# Variants of a minibinder against bacterial elongation factor Ts

The target is bacterial elongation factor Ts: MEISVEQIKALREETGVSIGKCKEALTEASGDMEKARELLRDISAKAAAKKADRELGAGVVASYIHSNNTIGVLIKLACETDYVAKNDDFMTLANDIAMHIAAMGTESIEELLEQPFVKNPDVTIMKLIEEATLKIGERIEVAEFVRYTV

The starting binder is: QLFNEAEALRKLRGANVEDKVIWFEGLLDEINDMDSKDPEFRALMLELRIAGMKALDKLRSGKASAAETRQIEEAGVKIMRDFYRMKARRAQ

All structures and binding outcomes described here are computed, not measured.

## Isoleucine 22 to arginine and arginine 60 to glutamate

Is predicted binding impaired by changing isoleucine 22 to arginine and arginine 60 to glutamate? Yes, it is impaired relative to the reference, the best design so far, which for now is the starting binder.

In the reference, binder Ile22 on helix 2 rests against target Ile19, and binder Arg60 on helix 3 lies near target Arg12. Glutamate might seem a better partner for that positive charge, yet the mutant cannot be placed reliably on the target. Losing the hydrophobic pairing may contribute, but either change could be responsible. Neither is kept.

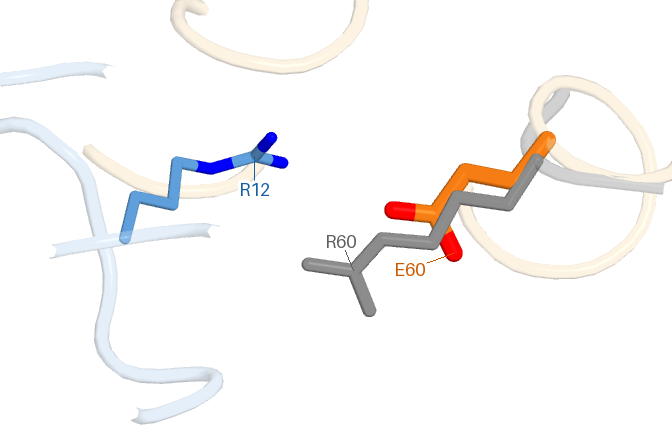
Arginine 60 to glutamate near target Arg12, overlaid on the reference pose, with the old side chain gray, the new one orange and the target's residues blue. These views use one predicted model apiece and draw its polar contacts as dashes; the discussion ignores those that don't recur across predictions.

## Arginine 60 to methionine

True or false: would arginine 60 to methionine cost the binder some of its predicted binding? True, binding is lost, and Arg60 stays.

Methionine removes the apparent repulsion with target Arg12, but the modelled binding position becomes uncertain. The contacts do not explain this. Two nearby like charges are not always a flaw worth removing.

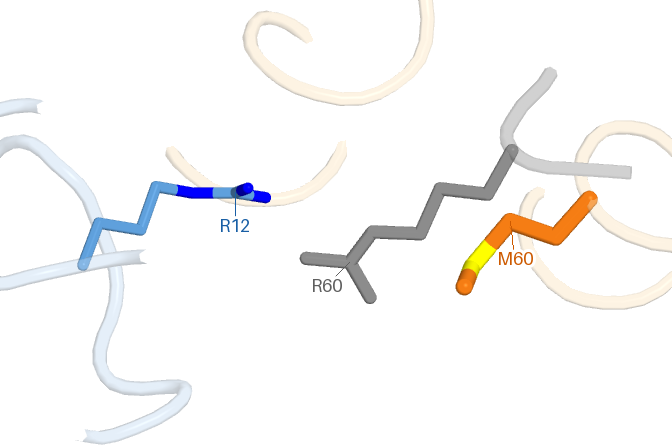
Arginine 60 to methionine, beside target Arg12.

## Glutamate 25 to leucine and arginine 49 to methionine

Do these two changes reduce the binder's predicted affinity? Yes, they reduce it, and the reference stands.

Binder Glu25 forms a salt bridge with target Arg12, touches Ser18 and hydrogen-bonds to the backbone of Ile19. Binder Arg49 bridges to target Glu80 and Glu138. Nonpolar side chains cannot supply those salt bridges or that hydrogen bond, which may be why no dependable complex emerges.

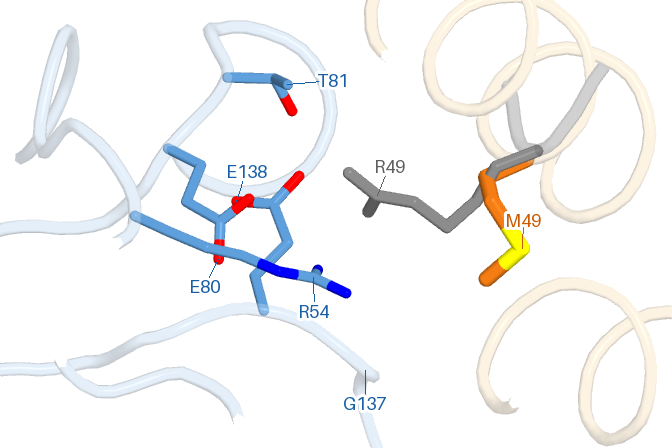
Arginine 49 to methionine, overlaid on the reference pose among target Arg54, Glu80, Thr81, Gly137 and Glu138.

## Glutamate 18 to leucine and aspartate 33 to leucine

Will these two leucines let the binder engage the target more strongly? No, less strongly, according to the prediction, so both are dropped.

In the reference, binder Glu18 pairs with target Lys9, while binder Asp33 pairs with target Lys21 and makes a backbone hydrogen bond to Lys50. The mutant has no well-defined placement. Removing two acids that face lysines plausibly accounts for this, though their shares are unknown.

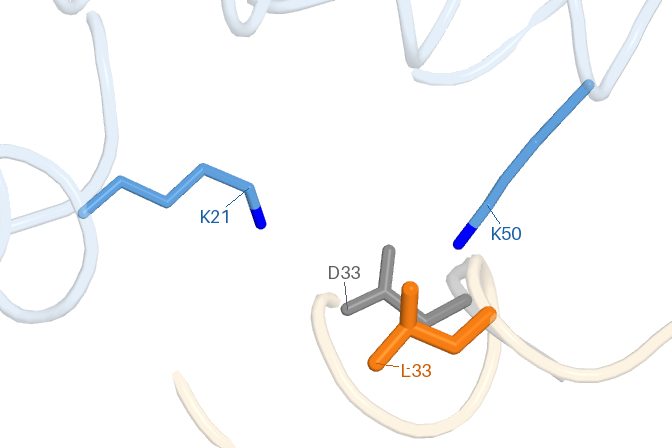
Aspartate 33 to leucine, with target Lys21 and Lys50.

## Isoleucine 50 to valine

Judge the isoleucine 50 to valine mutant: does predicted binding drop? No, it climbs, and this mutant becomes the reference.

Binder Ile50, on helix 3, has no consistent contact with the target, whereas Val50 nestles against target Thr81 and Tyr83. Valine keeps the branched, hydrophobic character with one carbon fewer, so it probably fits this surface more easily.

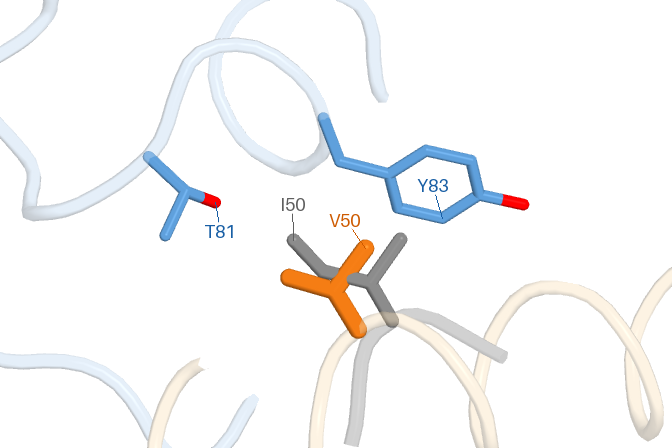
Isoleucine 50 to valine, with target Thr81 and Tyr83.

## Lysine 54 to tryptophan and aspartate 57 to tyrosine

Is predicted binding impaired by these two aromatic replacements? Yes, severely, and neither is carried forward.

Both original residues meet target Tyr83: binder Lys54 lies against it and binder Asp57 hydrogen-bonds to it. With the new rings one helical turn apart, the binder has no reliable position on the target. Crowding around the tyrosine is a reasonable guess at the cause.

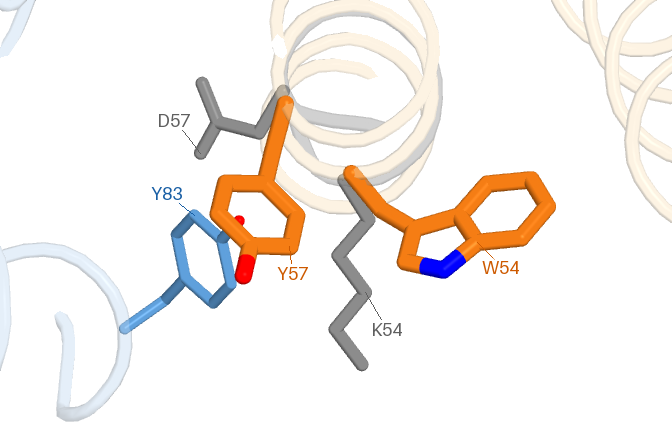
Lysine 54 to tryptophan and aspartate 57 to tyrosine, overlaid on the reference pose beside target Tyr83.

## Lysine 37 to aspartate and arginine 42 to tyrosine

Does this pair of changes reduce the computed affinity? No, it leaves it about as it is, and the reference is unchanged.

Binder Lys37, in a loop, and Arg42, on helix 3, both form salt bridges with target Asp53, and the arginine also bonds to its backbone. In the mutant, Asp37 has no lasting contact, while Tyr42 leans on target Arg54 and hydrogen-bonds to Glu80 and the backbone of Glu55. The new contacts appear to offset the lost ones.

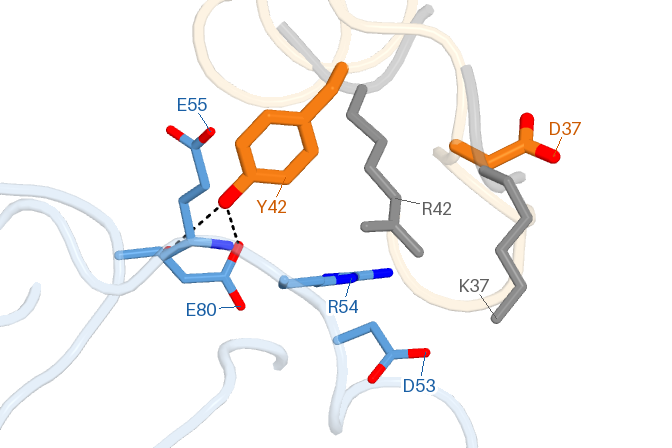
Lysine 37 to aspartate and arginine 42 to tyrosine, with target Asp53, Arg54, Glu55 and Glu80.

## Isoleucine 22 to lysine and asparagine 32 to glycine

Will these helix 2 changes let the binder engage more strongly? No, far less strongly in the prediction, and both are discarded.

In the reference, binder Ile22 touches target Ile19, and binder Asn32 sits against target Gly137 with a backbone hydrogen bond to Lys51. The mutant yields no trustworthy arrangement. Lysine puts charge at a hydrophobic contact and glycine tends to loosen helices, so either could do the harm.

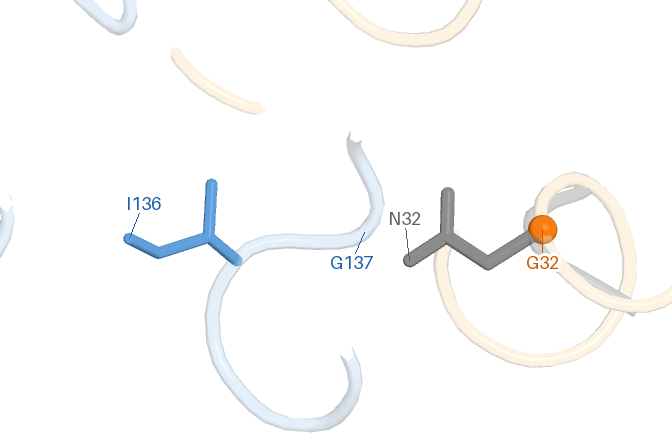
Asparagine 32 to glycine, overlaid on the reference pose near target Ile136 and Gly137.

## Arginine 60 to lysine

Judge the arginine 60 to lysine mutant: does modelled binding drop? No, it holds roughly steady, and the reference keeps Arg60.

Binder Lys60 sits near target Arg12 just as the arginine does. Since lysine is tolerated and methionine is not, positive charge seems useful here, although the local contact does not show why.

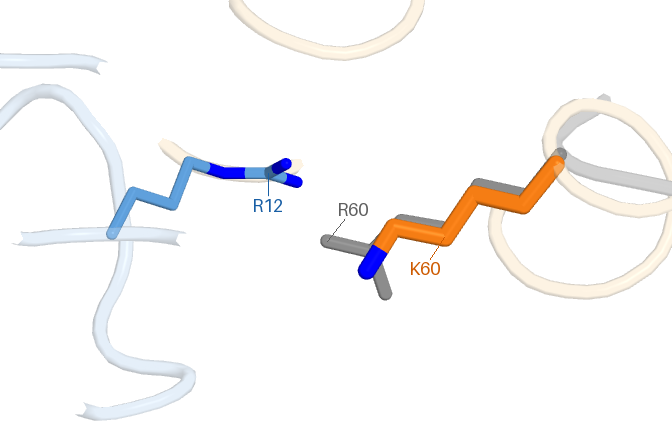
Arginine 60 to lysine, beside target Arg12.

## Leucine 46 to arginine

Is predicted binding impaired by leucine 46 to arginine? Not at all; it is greatly enhanced. Arg46 joins Val50 in the new reference.

On helix 3, both the old and new side chains press against target Thr81, so the contacts alone do not explain the gain. One possibility is that arginine's long stem preserves the packing while its charge complements nearby target Glu80.

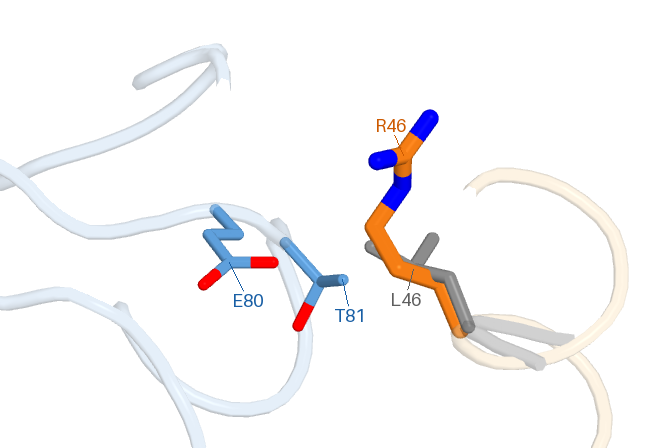
Leucine 46 to arginine, with target Glu80 and Thr81.

## Asparagine 4 to arginine and arginine 42 to methionine

True or false: would these changes cost the binder some of its predicted binding? False; it gains binding, and both enter the reference.

Binder position 4, on helix 1, makes no persistent target contact before or after. Binder Arg42 bonds to target Asp53 but also lies against positively charged Arg54. Met42 gives up the former and keeps the latter contact without the repulsion.

Elsewhere, binder Asn32 gains a backbone hydrogen bond to target Arg54, and binder Arg49 bonds to the backbone of target Gly137. Binder Asp35 loses both an unfavorable approach to target Asp53 and a salt bridge with Arg54. Charge relief at position 42 is plausible, but neither change is tested alone.

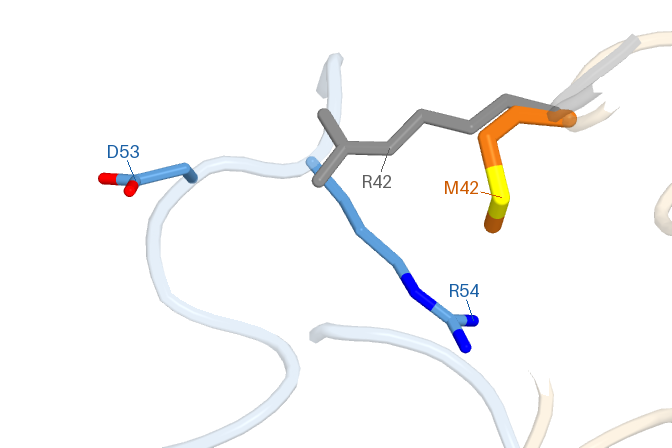
Arginine 42 to methionine, with target Asp53 and Arg54.

## Methionine 34 to aspartate and lysine 54 to glutamine

Do these two changes reduce the expected affinity? Yes, they reduce it sharply, and neither is kept.

Binder Asp34, in the loop, retains the backbone hydrogen bond to target Arg54, and binder Gln54 still touches target Tyr83. However, the bonds from binder Asn32 to target Arg54 and from binder Arg49 to target Gly137 disappear. The damage may therefore be indirect, through a shift in how the binder sits.

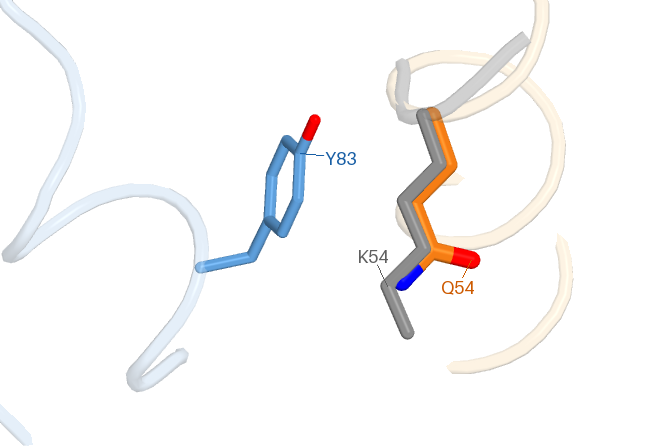
Lysine 54 to glutamine, beside target Tyr83.

## Asparagine 32 to phenylalanine and methionine 34 to tryptophan

Will these larger side chains let the binder engage more strongly? No, it is predicted to engage much less strongly, so the reference stands.

Both positions keep their backbone hydrogen bonds, and binder Phe32 touches target Ala47, Lys51 and Thr133 as well as Gly137. Salt bridges also appear from binder Asp35 to target Arg54 and from binder Arg46 to target Glu55. These added contacts leave the loss unexplained, and show that touching more of the target need not mean fitting it better.

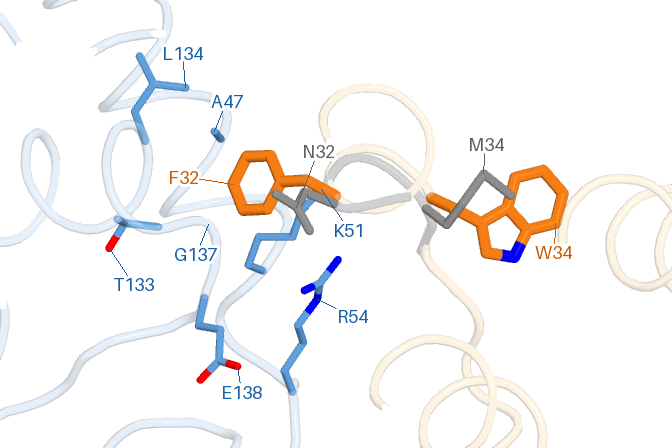
Asparagine 32 to phenylalanine and methionine 34 to tryptophan, among target residues including Ala47, Lys51, Arg54, Thr133 and Gly137.

## Glutamate 25 to aspartate and methionine 42 to arginine

Judge this double mutant: does computed binding drop? Yes, it drops steeply, and Glu25 and Met42 remain.

Binder Asp25 keeps the salt bridge with target Arg12 but loses Ser18 and the Ile19 backbone, probably because it is shorter. Binder Arg42 regains its bridge to target Asp53 along with the repulsion from Arg54, and binder Asp35 recovers its earlier contacts. Binder Asn32 and Met34 lose their backbone bonds to target Arg54. Both changes may contribute.

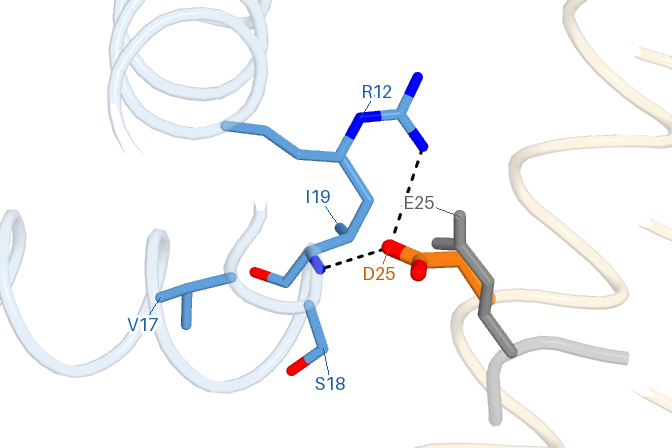
Glutamate 25 to aspartate, with target Arg12, Val17, Ser18 and Ile19.

## Lysine 54 to valine and arginine 60 to leucine

Is predicted binding impaired by these two hydrophobic replacements? Yes, it is impaired, and both are set aside.

Binder Val54 still meets target Tyr83, while binder Leu60 ends the like-charge approach to target Arg12 and finds no regular partner. Nothing there clearly explains the decline, but it agrees with the other mutants that remove positive charge from either position.

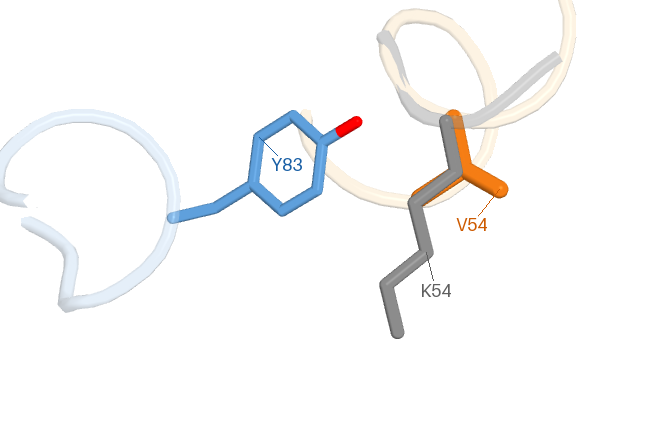
Lysine 54 to valine, beside target Tyr83.

## Aspartate 33 to tyrosine and aspartate 57 to serine

True or false: would replacing these two aspartates cost some predicted binding? True, binding is lost, and neither change is adopted.

Binder Tyr33 rests on target Lys50 in place of the earlier backbone hydrogen bond. Binder Ser57 only grazes target Tyr83, to which Asp57 hydrogen-bonds. Losing either bond could account for the result.

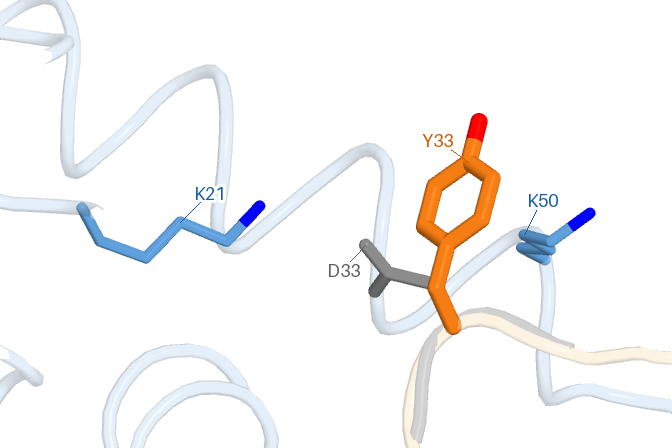
Aspartate 33 to tyrosine, with target Lys21 and Lys50.

## The final design and what the target wants

The best design carries isoleucine 50 to valine, leucine 46 to arginine, asparagine 4 to arginine and arginine 42 to methionine. It is predicted to bind far better than the starting binder, with a confidently modelled interface.

Its sequence is: QLFREAEALRKLRGANVEDKVIWFEGLLDEINDMDSKDPEFMALMRELRVAGMKALDKLRSGKASAAETRQIEEAGVKIMRDFYRMKARRAQ

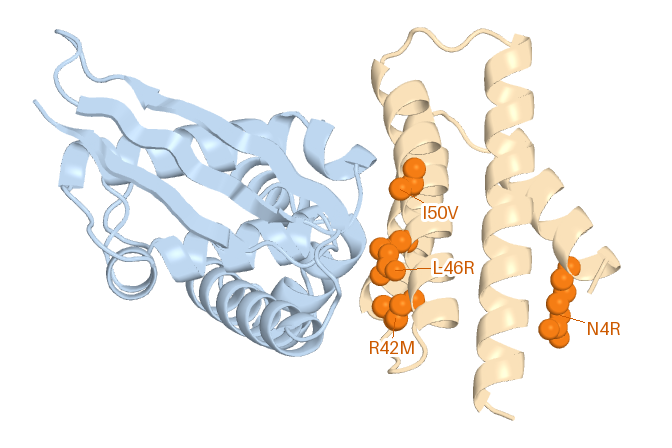
The whole final complex, with the target pale blue, the binder pale orange and the side chains that differ from the start as orange spheres.

The predictions favor an interface carried by helices 2 and 3 and the loop between them. On helix 2, they favor hydrophobic Ile22 against target Ile19, the long acidic Glu25 reaching target Arg12 and the Ile19 backbone, and compact, polar Asn32 beside target Gly137. Binder Asp29, never varied, bonds to target Ser18, while binder residues 32 to 34 make backbone bonds to target Lys50, Lys51 and Arg54.

On helix 3, the clearest preferences are arginine at 46, by target Glu80 and Thr81, and the small hydrophobic valine at 50, by target Thr81 and Tyr83. Paired changes give less direct support for neutral Met42 against target Arg54, positive Arg49 facing target Glu80 and Glu138, and Lys54 and Asp57 around target Tyr83, which binder Met53 also touches.

The predictions argue against removing the positive charge at binder position 60. With the caution due to paired changes, they also disfavor charge at 22, a shorter acid at 25, glycine at 32, nonpolar replacements for the salt bridges at 25 and 49, and bulky aromatics at 32 to 34, 54 and 57.